# Mutating a minibinder against restriction endonuclease subunit S

The target is restriction endonuclease subunit S from Marinomonas.

Target sequence: MTTTLGKYVSIGSGYPFRGRIEPSREGDALVVQIRNIDADGEILANELTLTKLPGKKSPDWLLANDILFIAKGTKNTATLVKNLPENTICSPHFFRLRVKPQHNADALAEFICWQLNQEPAQRYFKVSAEGSLQVSIRKKVLEETPFTLPDFETQIKIVNLHRCAMKEIKTYNQLIKNRQLEMTAIASELLNRLTKNA

Starting minibinder: SSEEEAEIEREIEELRQEIQDILANQGSLSPEQRERLMKTGDKLFDKLEDSDLSEEVKDDLETIINLIYYLIEENS

This is the structural model for those sequences.
């Protein structure tokens, strides 16, 4: 039986800015931007921009196990917040999802993040884009995302399987890179020999 | 006031329609459109900081401000 995402998470908007997010050595917040999420869906914590918050609005600081959802543009993916500094916010591109306190024992944030990135949820987001233009996913649309929440042990098993698969894929990618470096070195040596023997 | 909030919501809807037209017809902002959206975004940000607005209007302001931000960043 399906349910909806909004039953299990609260959703907040990314922190609003007047314009570009400008670096400041005397800044009071670190900002997660889309470029800070690598190809594996990990936040590059060492590359976050320190900036001054432009308004009087009290920040909605990110917490461990928050989920950052890219609401603007054509890629609507979710990223789990792990170990970030306490003075960190997300940019206007995101919604921040947080498991409601009454569901801490039956809804695993990492599982929710995993499911939002799977085909059924992704298909829902694609169909829910307005007209012929894909501008942004609205908060209500995200709240109404059809969602399947199995028992907590099943959630843990699925997350563990996913982590293992991601580690395996990372290993394969490293092997591919190693082979490419080997062939580059061989090519360099061959060309060097051709130049000398000409 | 309810009259102020109605005006804000009308401005948001007009701006949402303008943005939709831009995306449909050209895909990118002209320098004039960029400047206009930046000024409009700044004005709306000032309204967002007004503590007298309802949460619904504040949510709608945040949504449109963040959309303007996205458009400016995407087209810069």
């Amino acid at each position: 039986m399906t349910t909806t995402l909004g039953k299990y998470v609260s959703i907040g908007s990314g922190y609003p800015f007047r314009g570009r997010i400008e670096p400041s050595r005397e800044g009071d917040a670190l900002v997660v931007q889309i470029r800070n999420i690598d190809a594996d869906g990990e936040i590059l914590a060492n590359e976050l921009t320190l900036t001054k918050l432009p308004g009087k609005k009290s920040p909605d600081w990110l917490l461990a196990n928050d989920i950052l959802f890219i609401a603007k543009g054509t890629k609507n993916t979710a990223t789990l917040v792990k170990n970030l500094p306490e003075n960190t916010i997300c940019s206007p591109h995101f919604f921040r999802l947080r498991v409601k306190p009454q569901h801490n024992a039956d809804a695993l944030a990492e599982f929710i993040c995993w499911q939002l990135n799977q085909e059924p949820a992704q298909r829902y987001f694609k169909v829910s884009a307005e007209g012929s233009l894909q501008v942004s996913i609205r908060k209500k649309v995200l709240e109404e995302t059809p969602f399947t929440l199995p028992d907590f042990e099943t959630q843990i098993k699925i997350v563990n399987l996913h982590r293992c698969a991601m580690k395996e894929i990372k290993t394969y990618n490293q092997l591919i890179k190693n082979r490419q470096l080997e062939m580059t070195a061989i090519a360099s040596e061959l060309l060097n020999r051709l130049t000398k023997n000409a | 006031s309810s009259e102020e909030e109605a005006e804000i919501e009308r401005e948001i809807e007009e701006l949402r329609q303008e943005i939709q037209d831009i995306l449909a017809n050209q895909g990118s902002l002209s320098p004039e459109q960029r400047e206009r959206l930046m000024k409009t975004g700044d004005k709306l940000f000032d309204k967002l900081e007004d503590s007298d607005l309802s949460e619904e209007v504040k949510d709608d302001l945040e949504t449109i401000i963040n959309l303007i931000y996205y458009l400016i960043e995407e087209n810069s």

Nothing here is measured in a lab: structures and outcomes alike are computer predictions.

## Round 1: F45K

F45K is expected to weaken the complex. F45, on the binder's second helix, rests against the target's P16, F17, R18 and G55. With lysine there, the binder cannot be placed reliably. A flexible, charged chain is probably a poor substitute for a broad hydrophobic ring.

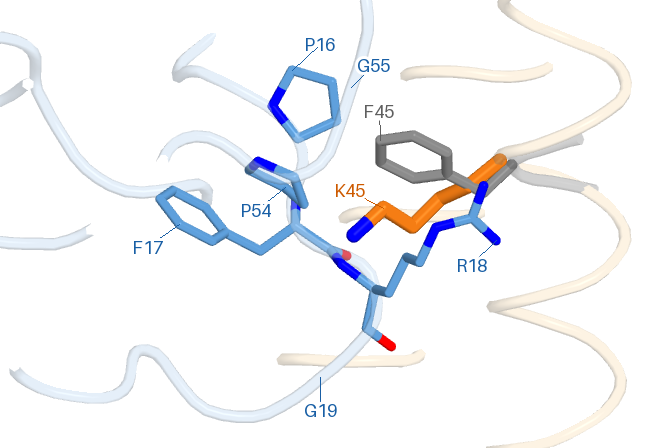
F45K laid onto the earlier pose, with the old side chain gray, the new one orange, and target residues including P16, F17 and R18 blue. Here and below, any dashes link polar atoms that lie close in one sampled model; a bond that most other predictions lack is treated as absent in the text.

## Round 2: L23I

Predicted engagement of the target stays about the same with L23I, so leucine remains. From the binder's first helix, L23 contacts target L133 and V135. Isoleucine keeps only V135, and binder N66 loses its hydrogen bond to the target's G14 backbone. Either hydrophobic side chain seems adequate.

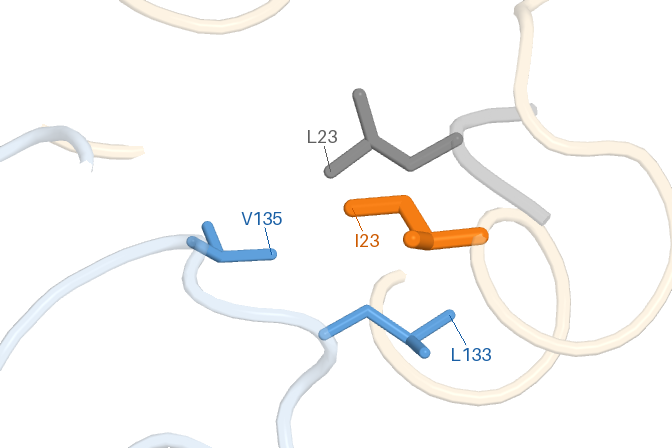
L23I beside target L133 and V135.

## Round 3: R16K/F45V

The R16K/F45V variant is predicted to bind more weakly than the incumbent, the best design so far. Binder R16, on the first helix, sits near the like-charged target R138, and lysine preserves that charge. Valine removes the ring at binder position 45. No dependable pose emerges, and this round alone cannot separate the mutations.

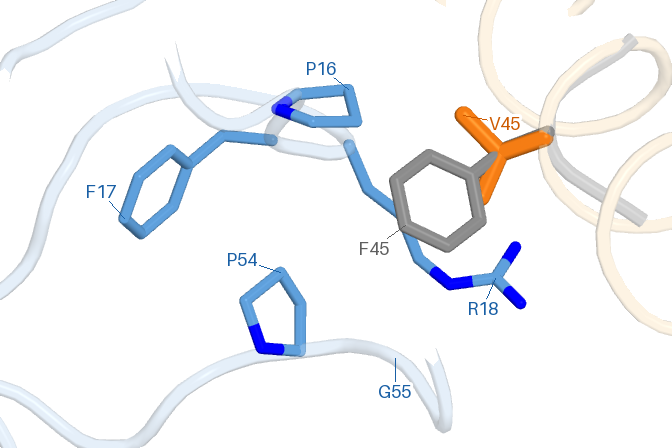
F45V laid onto the earlier pose, near target P16, F17, R18 and G55.

## Round 4: F45V

As for F45V alone, it is modelled to bind more loosely, again without a trustworthy pose. Valine is hydrophobic but probably too short to span the target's P16–R18 stretch and G55. Together with the lysine result, this suggests the site needs a large nonpolar surface. F45 stays.

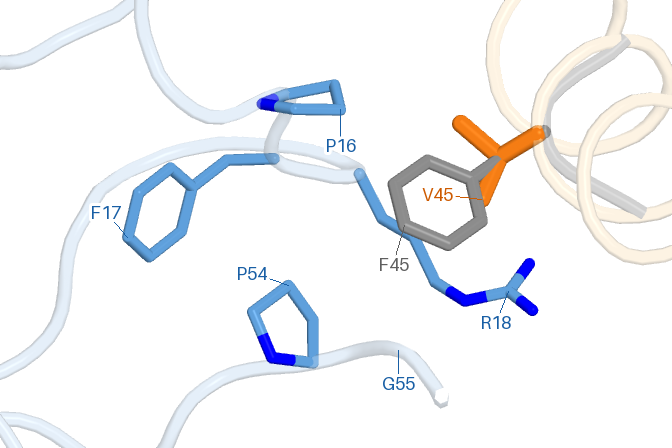
F45V superimposed on the earlier pose, with target P16, F17, R18, P54 and G55.

## Round 5: E49D/K58E

In silico, E49D/K58E should raise affinity greatly, and it becomes the incumbent. On the binder's second helix, the shorter D49 preserves glutamate's contacts with target G55 and K56, including the hydrogen bond to K56's backbone. On the third helix, K58 has no consistent partner, whereas E58 forms a salt bridge with target K57.

Nearby, binder D50 pairs with target K56, the binder's S51 backbone bonds to target K57, and binder D59 bonds to the target's S13 backbone. Binder E62 gives up its bridge to K57, while binder L67 and Y69 lose target V135 and G19, respectively. Better charge matching around the target's lysines plausibly explains the gain, though neither mutation can claim it alone.

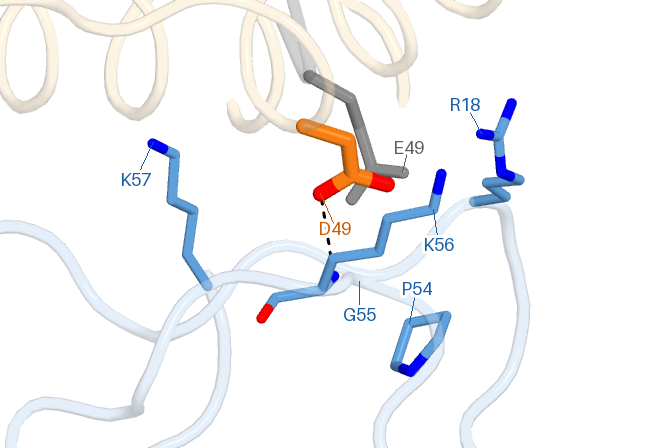
E49D beside target G55, K56 and K57.

## Round 6: A24F/N66E

A24F/N66E is expected to weaken the complex severely. On the first helix, phenylalanine turns alanine's glancing contact with target L133 into real packing. On the third, N66 hydrogen-bonds to the target's G14 backbone and lies against P16 and P92, while E66 retains only P92. Glutamate lacks asparagine's hydrogen-bond donor, which may matter, but the paired mutations leave the blame uncertain.

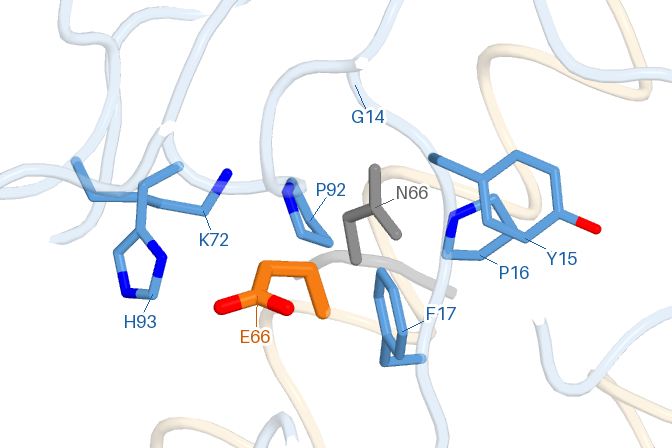
N66E among target residues including G14, P16 and P92.

## Round 7: Q20R

Modelled engagement wanes with Q20R. In the incumbent, Q20 on the first helix hydrogen-bonds to target R138. Arginine replaces that bond with a close approach of positive charges, a likely source of repulsion. Binder D59 also loses its hydrogen bonds to target S13.

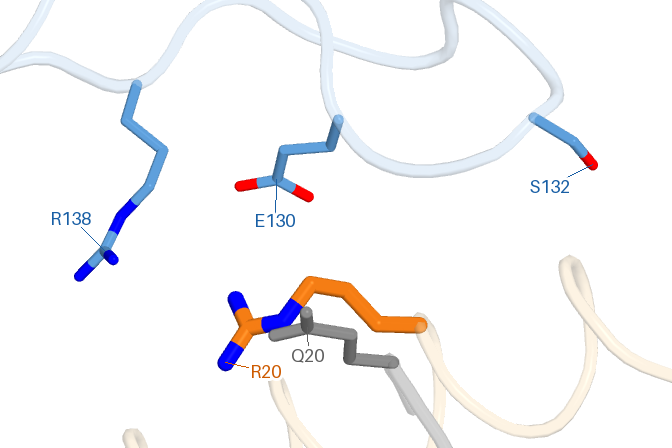
Q20R near target E130, S132 and R138.

## Round 8: Y69W

The Y69W variant is predicted to bind far more strongly than the incumbent, and takes its place. Before the mutation, Y69 on the third helix leans on target R18. Tryptophan settles among target F17, G19, I21, P92 and H93 and hydrogen-bonds to the G19 backbone. Binder E73 gains contact with G19 too.

The larger ring system appears to fill the space between these loops while its NH anchors it, outweighing losses that include binder D59's bonds to target S13.

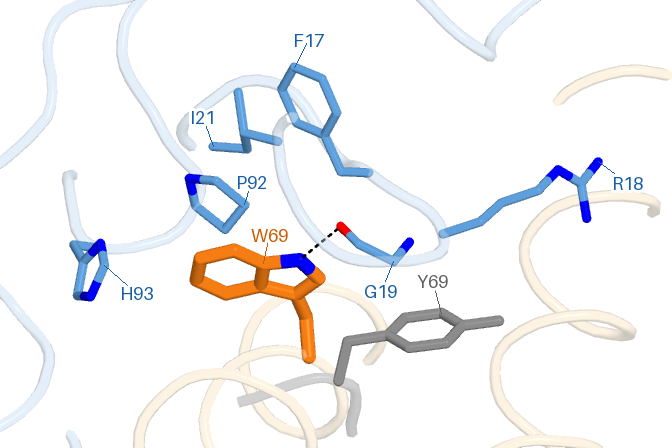
Y69W with target F17, G19, I21, P92 and H93.

## Round 9: W69H

With W69H, the computed grip on the target loosens. Histidine keeps the backbone bond to target G19 and the contacts with F17, G19 and P92, but misses I21 and H93. The hydrogen bond apparently cannot replace the reach of the bigger ring.

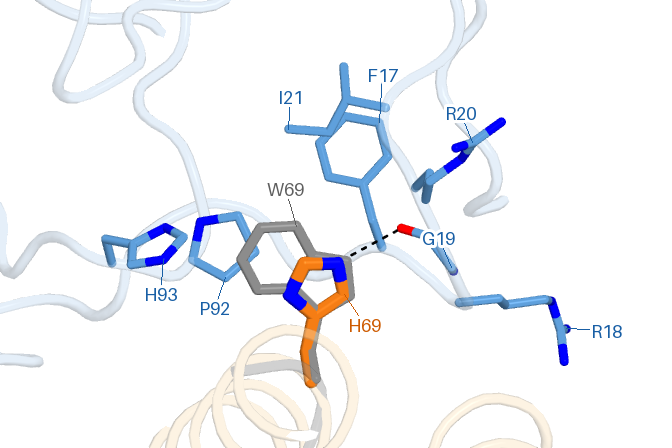
W69H with target F17, G19, I21, P92 and H93.

## Round 10: A24W/W69N

A24W/W69N should lower predicted affinity sharply. Binder W24 presses against target L133, which alanine only grazes. N69 bonds to the target's F17 backbone but surrenders all of tryptophan's packing. The first helix also loses contacts with target R138 and V135, so either mutation could contribute.

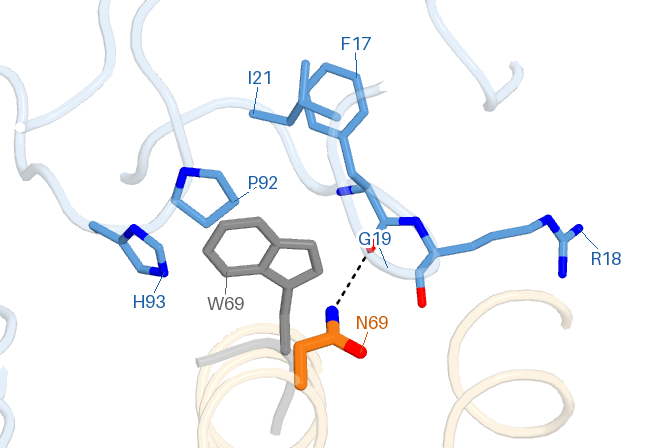
W69N near target F17, G19, I21 and P92.

## Round 11: N66S

N66S is expected to make the complex much weaker. Serine finds hydrogen bonds to target K72 and the P92 backbone, but loses asparagine's bond to target G14 and its contact with P16. Binder S51 and E58 also let go of target K57. Glutamate misses G14 and P16 as well, suggesting that asparagine's particular length and amide group suit this spot.

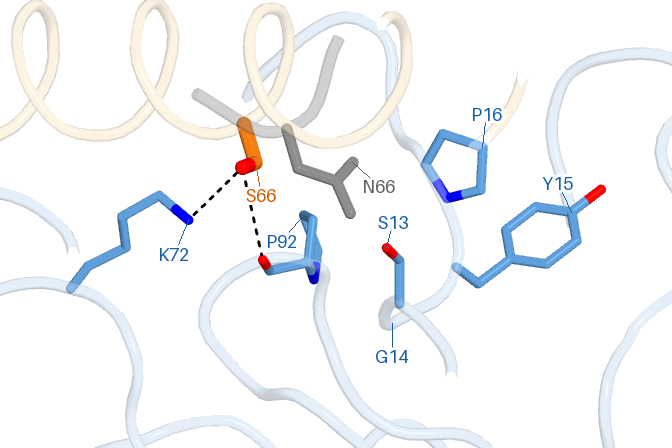
N66S beside target G14, P16, K72 and P92.

## Round 12: D49S

Predicted engagement falls steeply with D49S. Aspartate sits snugly against target G55 and K56 and bonds to the K56 backbone, whereas serine merely brushes them. Binder S51's bond to target K57 disappears too. Since both aspartate and glutamate make the K56 bond, a carboxylate with enough reach seems to be what holds this lysine-bearing loop.

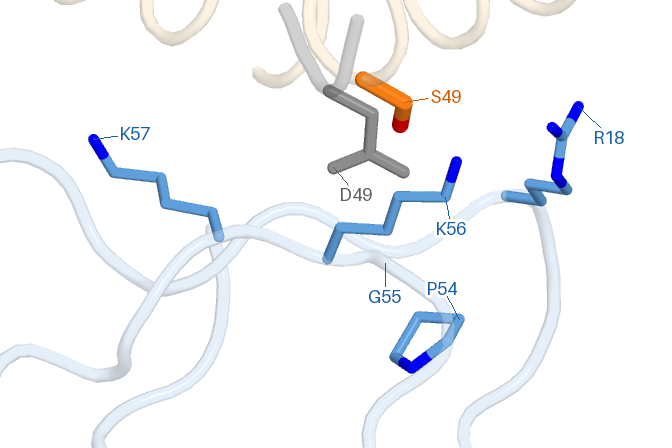
D49S beside target G55, K56 and K57.

## Round 13: I65T

The I65T variant is expected to bind far more weakly than the incumbent. I65, on the third helix, only skims target P16 and F17, and threonine makes no lasting contact. That small difference hardly explains the result. Isoleucine may support the surrounding structure, since binder S51, N66 and E73 lose contacts with target K57, P16 and G19, respectively.

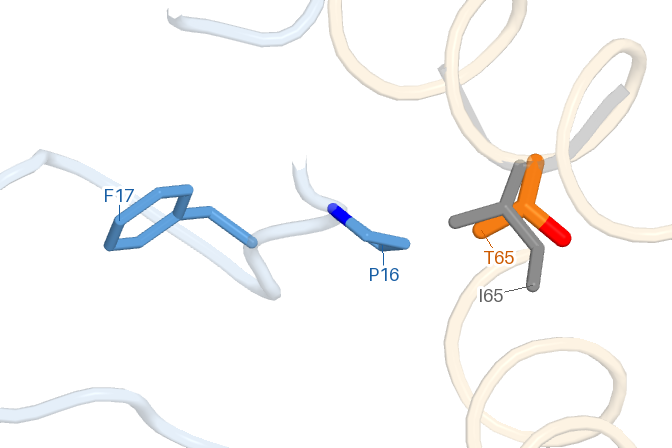
I65T near target P16 and F17.

## Round 14: D42N

As for D42N, it is modelled to bind much like the incumbent, and is not kept. On the second helix, D42 forms a salt bridge with target R18, which asparagine scarcely reaches. The bridge may be dispensable because binder D46 also pairs with that arginine.

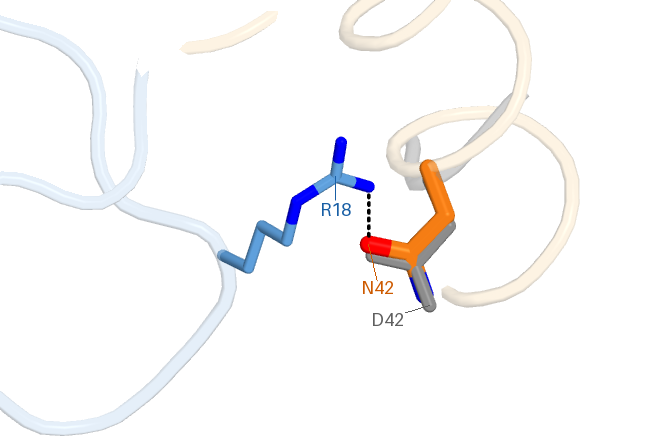
D42N beside target R18.

## Round 15: E62K

In silico, E62K should raise affinity, making it the new incumbent. E62, on the third helix, has only marginal contact with target S13 and P16, while lysine lies against both. Binder D59 also gains contact with target G12 and recovers its hydrogen bonds to S13. The benefit may come from lysine's long hydrocarbon stem and a better-seated D59, since no new salt bridge appears.

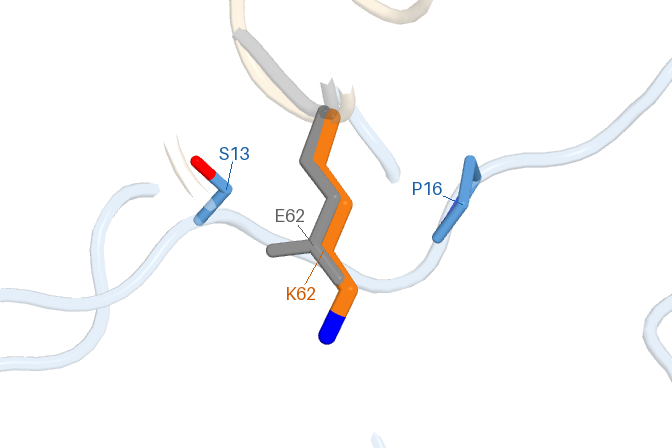
E62K beside target S13 and P16.

## Round 16: R16K

R16K is expected to leave the strength of the complex essentially unchanged, so arginine stays. Binder R16 touches target R138 despite their shared charge, while lysine has no persistent target contact. Lost packing and relieved repulsion may roughly cancel.

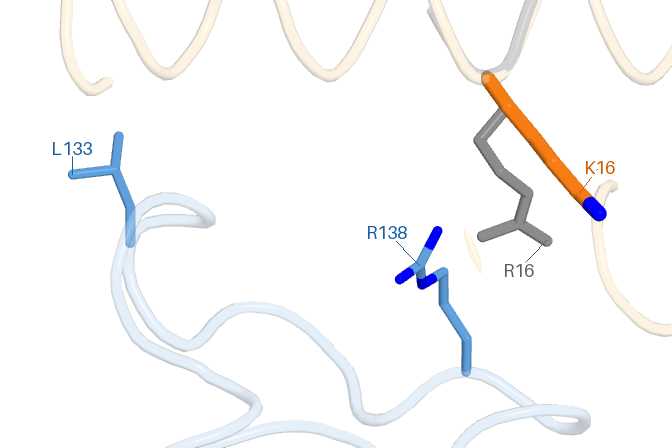
R16K near target L133 and R138.

## Round 17: W69Y

Computed engagement declines with W69Y. Tyrosine shifts to target R18, abandoning tryptophan's place among F17, G19, I21, P92 and H93 and its backbone bond. New contacts elsewhere, including binder Y70's bond to the target's G73 backbone, apparently fail to compensate. W69 stays, in agreement with round 8.

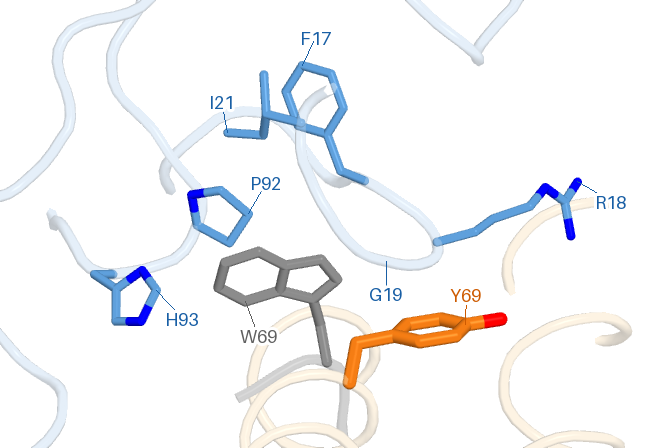
W69Y with target F17, R18, G19, I21, P92 and H93.

## The best design: E49D/K58E/E62K/Y69W

The design from round 15 is the best overall, with a confidently modelled interface and far better predicted binding than the start.

Final sequence: SSEEEAEIEREIEELRQEIQDILANQGSLSPEQRERLMKTGDKLFDKLDDSDLSEEVEDDLKTIINLIWYLIEENS

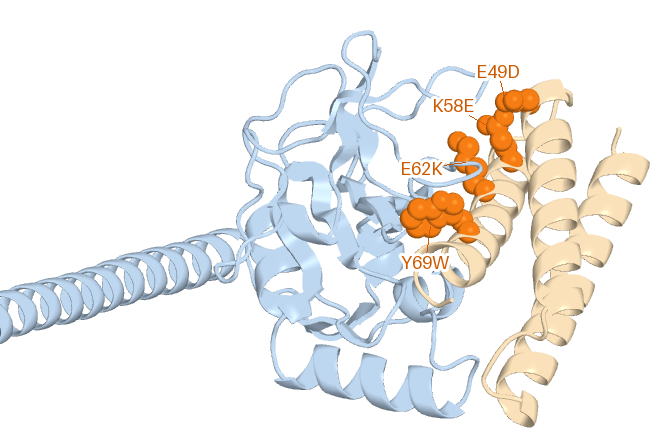
The final complex, with the target pale blue, the binder pale orange and the E49D/K58E/E62K/Y69W side chains as orange spheres.

## What this target wants

The predictions favor large aromatic anchors on the binder: phenylalanine at 45 against the target's P16–R18 stretch, and tryptophan at 69 between target F17–I21 and P92–H93. Alongside them, they prefer asparagine at 66 to bond to the target's G14 backbone, hydrophobic isoleucine at 65, and lysine at 62 lying along target S13 and P16.

They also favor acidic binder residues facing target K56 and K57, with D49 reaching the backbone and D50 and E58 forming salt bridges. Near target R138, neutral glutamine at binder position 20 is preferred to arginine. Binder positions 16, 23 and 42 tolerate the conservative swaps tried.

To preserve predicted binding, avoid shrinking the aromatic anchors, putting a positive charge at 20, or using small hydroxyl side chains at 49, 65 and 66. Bulky rings at 24 remain unresolved, since they appear only alongside other mutations.